Designing a nanobody against Streptomyces Cas2

This site on the CRISPR-associated endoribonuclease Cas2 from Streptomyces posed a problem of mixed chemistry. Nonpolar side chains lay among acidic, basic and neutral polar groups, so a binder had to cover the former while leaving the latter with water or a suitable partner. All structures and outcomes here were computed rather than measured, and the predicted effects on binding may be mistaken.

Target sequence: MPYTYLVAYDIPDDDRRSDISDLLAAHGARVQYSVFEVTLPTKKDVQRLRGTLRRRMDRDEDQIRLYPLPAPVLNELVILGNRRLEERADYWIL

Starting nanobody (VHH), which had no reliably modelled binding position: QVQLVESGGGSVQAGGSLRLSCAASGVISSINWMGWFRQAPGKQREFVAAINVRSGITYYADSVKGRFTITRDNAKNTMYLQMDSLKPEDTAVYYCNAYDRSLGLSAKDYWGQGTQVTVSS

Here is the predicted structure of the unmutated complex.
């Protein structure tokens, strides 16, 4: 799959934040509290995700950052610490 | 390691149907995506369809939308591509693909050996 992004957000509203986190989780995995890695098979799919995010966020209250992670960058990834994020999201935040 | 075995390829007349299968085995717990790519002679390998293993969300190339359907049987670790309304342009070698992106590890693609699909006019 050619298109991986790190998606970080700051969304004060609980309902919008839950909606956006569920959307991102459908395309990837949570890697930090408000950060996901998503992978999409085509550039058009990336454009569709960006459009959906834009429609669901509040332009004035929210911010979402999408950082492309091409293969050379992913291959240099360093993770420090032994804490593992659980693959089942229901353990993260209640 | 992940092994992918395709089956179901063959020859059909235009307008016909085929169903491809891809069985995954080995260490598959960290697979994010499974999908199909195809390569016609003299062309680059192109994306056909994919499914997110956890969420079940599906993706299709525009050229196959509405004609192809990707599904996955989680119990059998097998992915299927139902190909309906086949056209001569669908003639290609179809490759099963699995994408493993483990946190803290390099991304890794796994590929099957390919199965020939031939659609005659």
């Amino acid at each position: 799959m050619p298109y991986t992004y790190l998606v970080a957000y700051d969304i004060p509203d609980d309902d919008r934040r839950s909606d956006i986190s569920d959307l991102l989780a459908a395309h990837g995995a949570r890697v930090q509290y408000s950060v996901f890695e998503v992978t999409l098979p085509t550039k058009k799919d990336v454009q569709r995700l960006r459009g959906t995010l834009r429609r669901r966020m509040d332009r004035d209250e929210d911010q979402i950052r999408l950082y492309p992670l091409p293969a050379p960058v992913l291959n240099e990834l360093v993770i420090l610490g032994n804490r593992r994020l659980e693959e089942r999201a229901d353990y993260w935040i209640l | 390691q992940v092994q992918l075995v395709e089956s179901g390829g063959g020859s059909v007349q235009a307008g016909g149907s085929l169903r491809l299968s891809c069985a995954a085995s080995g260490v598959i717990s960290s697979i994010n995506w499974m999908g199909w790519f195809r390569q016609a002679p003299g062309k680059q390998r192109e994306f056909v369809a994919a499914i997110n293993v956890r969420s079940g969300i599906t993706y299709y190339a525009d050229s196959v939308k509405g004609r192809f359907t990707i599904t996955r049987d989680n119990a059998k670790n097998t992915m299927y591509l139902q190909m309906d309304s086949l056209k001569p342009e669908d003639t290609a070698v179809y490759y099963c693909n699995a994408y493993d992106r483990s946190l803290g590890l390099s991304a890794k693609d796994y590929w099957g050996q390919g199965t020939q699909v031939t659609v005659s006019s």

Residues were numbered sequentially along each chain, not by an antibody scheme. Those not identified as the target's belong to the nanobody.

1. The changes I to V at position 57 in CDR2 and S to R at position 106 in CDR3 gave a variant that scored above the start and became the running best. The nanobody now had a defined pose, with V57 against target A26 and R106 against target N75. Valine's compact nonpolar side chain plausibly suited the alanine methyl group, but either change could have supplied the gain.

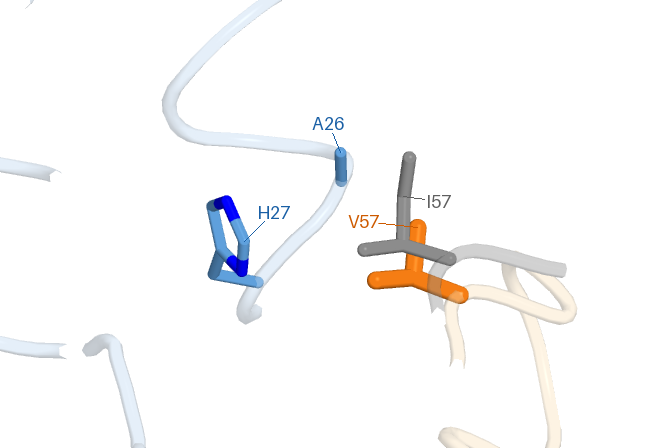
I to V at position 57 is shown with the old side chain in gray, the new one in orange, and target A26 and H27 in blue. These views use one predicted model apiece and draw its polar contacts as dashes; the text counts only contacts that most of the models share.

2. Combining R to P at position 54, S to G at 55, Y to R at 59 and R to Y at 106 put the variant far behind in the prediction. It could not be placed with confidence. In CDR2, S55 had hydrogen-bonded to the backbone of target A26, while Y59 had hydrogen-bonded to target H27 and lain against target H27, L40, P41 and D45. Losing the serine hydroxyl and the tyrosine ring may both have contributed.

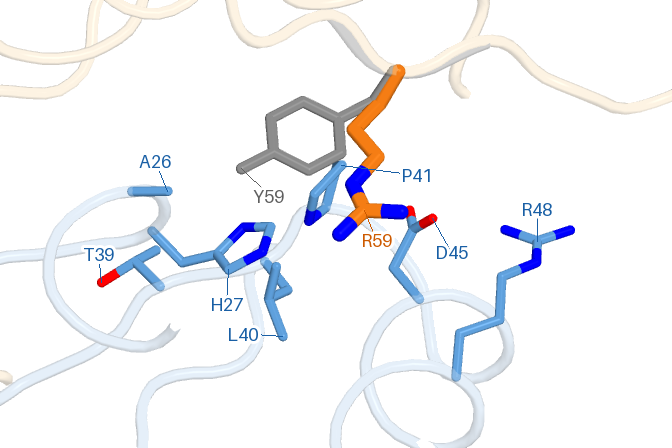
Y to R at position 59 is overlaid on the earlier pose, near target H27, L40, P41 and D45.

3. A variant with R to W at position 54, S to D at 55, L to Y at 103 and G to E at 104 scored far below the running best. No dependable pose remained. The changes replaced the hydrogen-bonding S55, along with L103, which had met target V31, and G104, which had grazed target I79. Polar and charged groups may have been poor partners for these nonpolar target side chains.

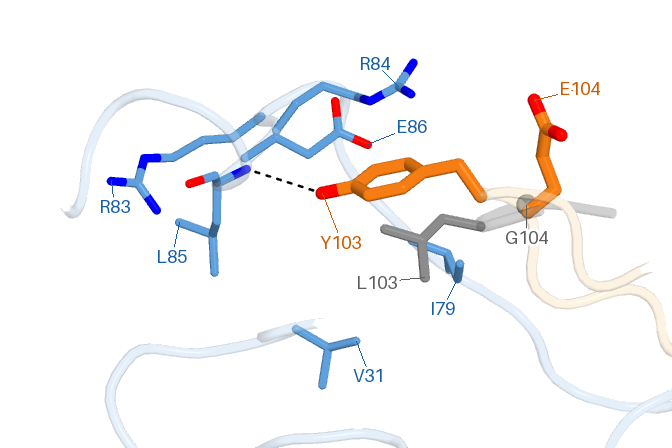
L to Y at position 103 and G to E at 104 appear with target V31, I79 and R83 to E86.

4. With N to I at position 52, S to N at 55, Y to P at 99 and L to E at 103, the modelled interaction got much weaker. The binding position became uncertain. N52 had brushed target A26, H27 and G28, and Y99 in CDR3 had covered target P2 and T39. Proline probably could not replace that broad ring, and E103 brought a charge where leucine had met target V31, though no single cause was isolated.

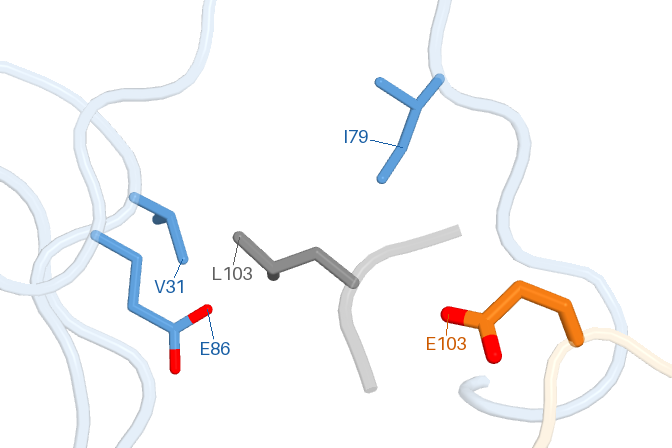
L to E at position 103 is overlaid on the earlier pose, with target V31, I79 and E86.

5. Changing W to I at position 33 in CDR1 and R to Q at 106 gave a variant predicted to bind much more tightly, and both changes were kept. Whereas W33 had rested on target P2, I33 met target P41. Q106 preserved the contact with target N75. The smaller hydrophobic side chain at 33 may have fitted better against a proline ring, although removing the charge at 106 could also have helped.

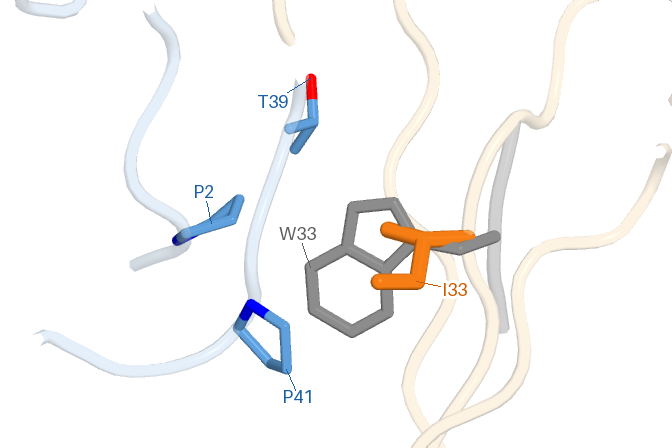
W to I at position 33 is shown with target P2, T39 and P41.

6. The variant carrying I to P at position 33, L to G at 103, A to L at 107 and D to E at 109 came out far behind in the prediction. Position 33 lost target P41, and position 103 lost target I79 and E86. L107 reached target L74 but lacked the backbone hydrogen bond from A107 to target N75, and position 109 loosened on target M1. Y99 and R101 also parted from target T39 and L74, respectively, suggesting a disturbance across CDR3.

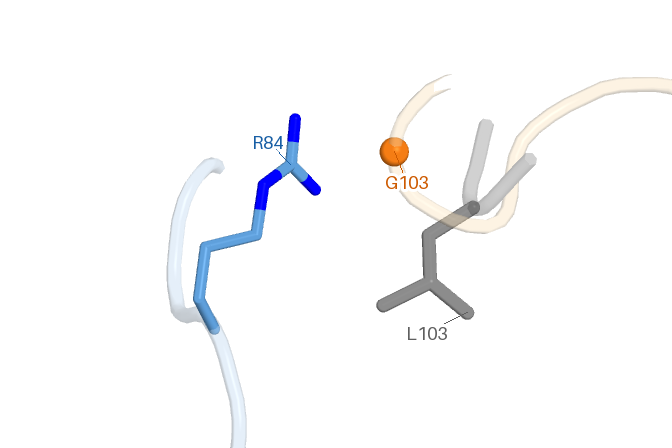
L to G at position 103 is shown near target R84, with the old binder overlaid on the new pose.

7. Together, I to Y at position 33, R to K at 54, V to I at 57 and Q to S at 106 scored far below the running best. No reliable pose was found. Positions 57 and 106, which had contacted target A26 and N75, were back to their starting residues, so the first gain may have been undone. Tyrosine may also have been too bulky to replace I33 beside target P41.

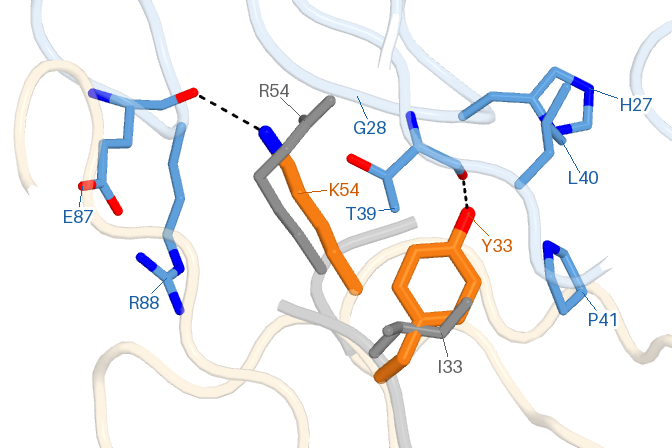
I to Y at position 33 and R to K at 54 appear with target H27, G28, T39 and P41.

8. Changing Y to W at position 59 and D to Y at 109 made the modelled interaction much weaker. The nanobody lost its defined placement. Tryptophan is aromatic but larger than tyrosine and has no hydroxyl, so it may have failed to reproduce the fit against target P41 and the hydrogen bond to target H27. A large ring where D109 had met target M1 was another possible cause.

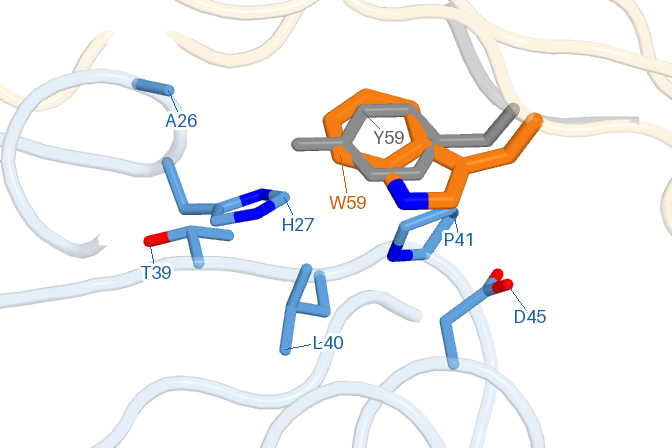
Y to W at position 59 is shown with target H27, L40, P41 and D45.

9. The single change D to E at position 109 came out ahead in the prediction and was carried forward. Both residues lay against target M1, so the contacts did not explain the gain. Glutamate's extra methylene may have let the same charge sit more comfortably near the target's amino terminus. The result also suggested that variant 6 had suffered from its other changes.

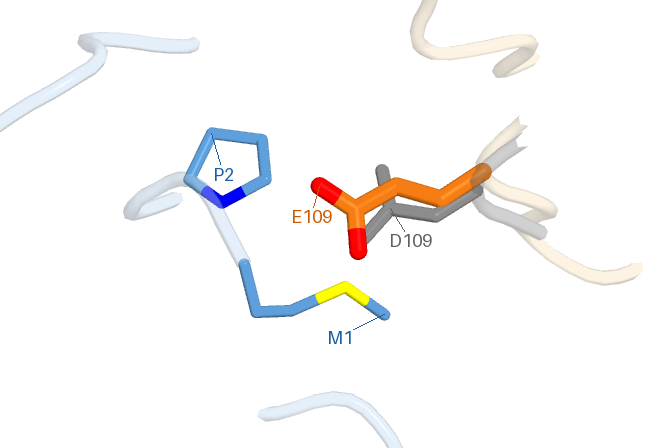
D to E at position 109 is shown beside target M1 and P2.

10. A variant with N to H at position 32, I to S at 33, Y to F at 99 and R to N at 101 was predicted to bind much more weakly. Its pose was unresolved. Previously, N32 had skimmed target T39, I33 had met target P41, and Y99 had covered target M1, P2 and T39. R101 had formed a salt bridge with target E37 and leaned on target L74. The loss of nonpolar surface at 33, a hydroxyl at 99 and a charge at 101 could each have mattered.

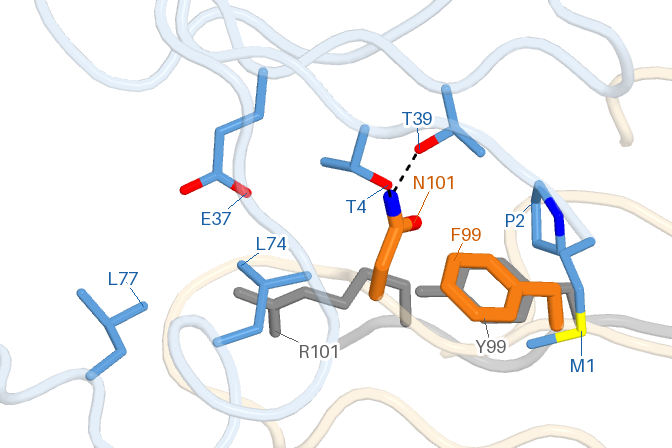
Y to F at position 99 and R to N at 101 appear with target P2, T4, E37, T39 and L74.

11. The changes N to F at position 32, R to F at 54, S to E at 55 and L to G at 105 strengthened the modelled interaction and entered the running best. The pose shifted. Where R54 had only grazed target A29, F54 lay on target H27 and G28, whose exposed backbone could suit a flat ring. E55 still touched target A26 but lost serine's hydrogen bond to its backbone, and N52 now made one instead. F32 stayed in faint contact with target T39, and G105 just reached target L74 and L77. The credit could not be divided among the changes.

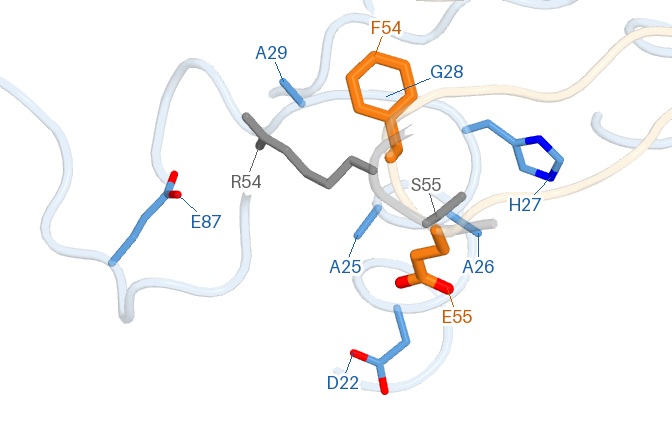
R to F at position 54 and S to E at 55 are shown with target D22 and A25 to A29.

12. With S to N at position 30, F to V at 32, D to T at 100 and K to S at 108, the variant scored above the running best and replaced it. V32 settled against target T39, which phenylalanine had only brushed. F54 also gained target A29, and A107 gained target L74. A short branched residue at 32 may have allowed closer seating. Positions 30, 100 and 108 had no lasting target contact before or after, but could have acted through loop shape.

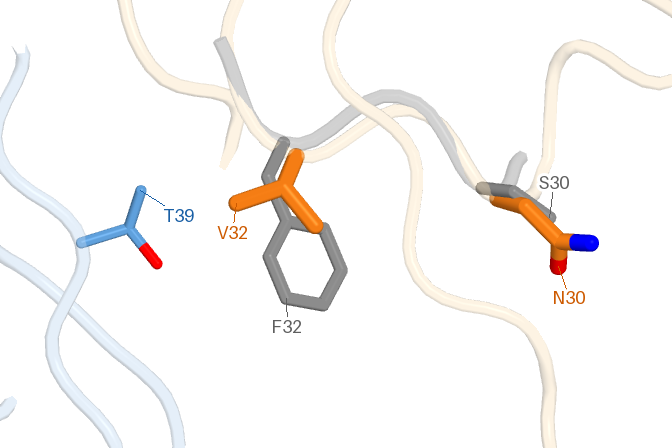
F to V at position 32 and S to N at 30 appear with target T39.

13. Changing I to W at position 33, F to R at 54, E to S at 55 and V to I at 57, all returns to starting residues, left the variant far behind in the prediction. Position 33 traded target P41 for target P2, and R54 kept only a glancing contact with target A29. I57 still met target A26. S55 regained its hydrogen bond to that residue's backbone, but N52 lost its own, and V32 left target T39. The restored bond apparently could not offset the poorer fit of CDR1 and CDR2.

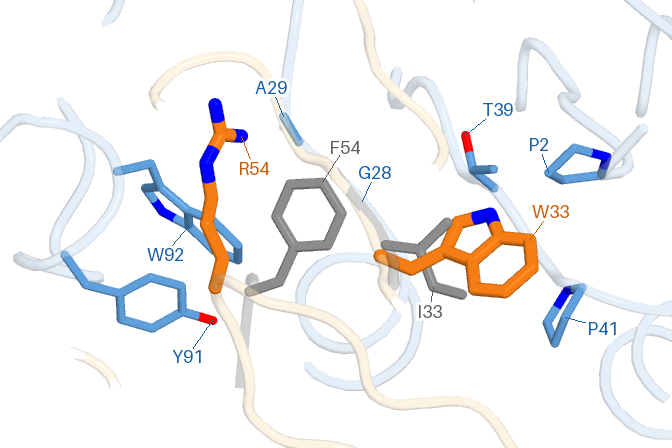
F to R at position 54 and I to W at 33 are shown with target P2, G28, A29, T39 and P41.

14. The pair R to P at position 101 and L to V at 103 scored below the running best. Proline gave up the salt bridge to target E37 and most of the contact with target L74, while V103 lost leucine's light touch on target I79. Y99 also lost a hydrogen bond to target T4, and Q106 left target N75, suggesting that R101 may have helped hold CDR3 in place.

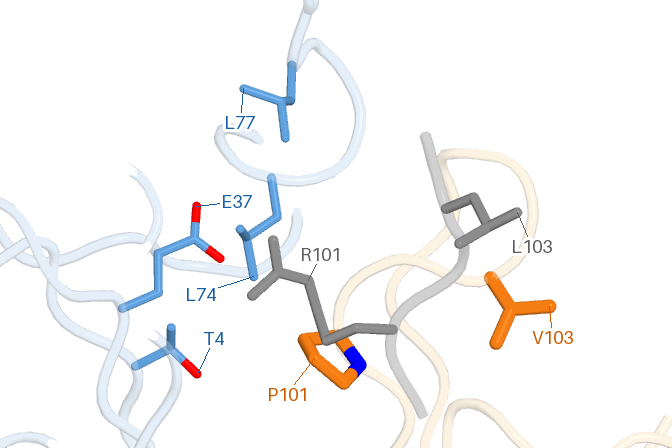
R to P at position 101 and L to V at 103 appear with target T4, E37, L74 and L77.

15. After E to W at position 55 and R to N at 101, the nanobody was predicted to bind more weakly. W55 extended the contact from target A26 to target D22 and A25. N101, however, reduced the salt bridge with target E37 to a hydrogen bond and lost target L74. The same Y99 and Q106 contacts disappeared as in variant 14, pointing to the missing arginine as the likely shared cause.

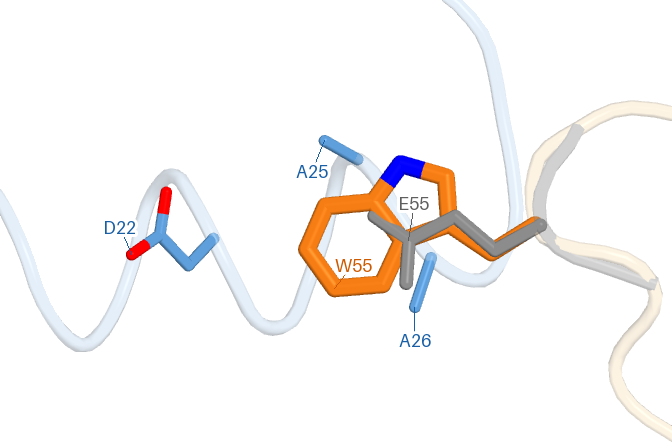
E to W at position 55 is shown with target D22, A25 and A26.

16. The changes V to I at position 32, Y to K at 59, G to Q at 104 and Q to E at 106 scored far below the running best. No trustworthy pose emerged. V32 and Q106 had met target T39 and N75, and G104 had grazed target L77 and I79. Flexible, charged lysine probably could not replace the Y59 ring against target H27, L40 and P41, although position 59 was never changed alone.

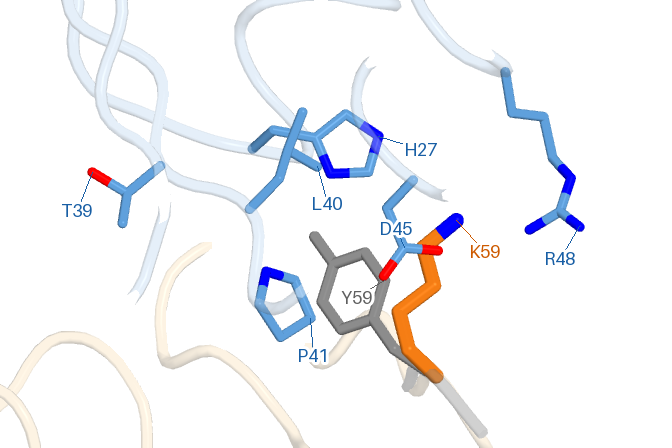
Y to K at position 59 is shown with target H27, L40, P41, D45 and R48.

The best design overall was variant 12, which scored far above the start and had a confidently predicted interface. It differed from the start by carrying N30, V32, I33, F54, E55, V57, T100, G105, Q106, S108 and E109.

Final sequence: QVQLVESGGGSVQAGGSLRLSCAASGVISNIVIMGWFRQAPGKQREFVAAINVFEGVTYYADSVKGRFTITRDNAKNTMYLQMDSLKPEDTAVYYCNAYTRSLGGQASEYWGQGTQVTVSS

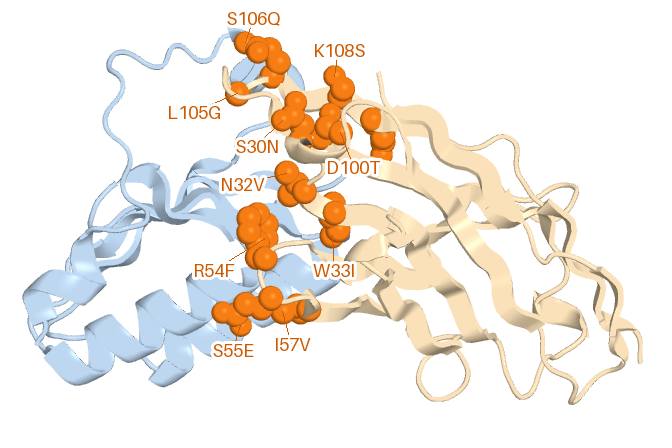
The whole final complex is shown with the target in pale blue, the binder in pale orange and the side chains that differ from the start as orange spheres.

Against this target, the predictions favored compact nonpolar side chains in CDR1 and CDR2: V32 on target T39, I33 and A50 on target P41, and V57 on target A26. They favored aromatic rings over broader patches, with F54 across target H27 to A29, Y59 on target H27, L40, P41 and D45, and Y99 on target M1, P2 and T39. The tyrosines also hydrogen-bonded to target H27 and T4, respectively. The unchanged framework added F47 on target P41 and T42, and acidic D62 paired with target K44 and R48, though K65 left a like charge near target R48.

The favored polar contacts were a salt bridge from R101 to target E37, hydrogen bonds from N52 and E109 to the backbones of target A26 and M1, and Q106 and the A107 backbone at target N75. Only glutamate at 109 was supported by a single change, so the other preferences were inferred from combined changes and modelled contacts. On that evidence, the predictions argued against replacing Y59, Y99 or R101, placing a large aromatic residue at 33, or introducing proline at the loop positions where it was tried.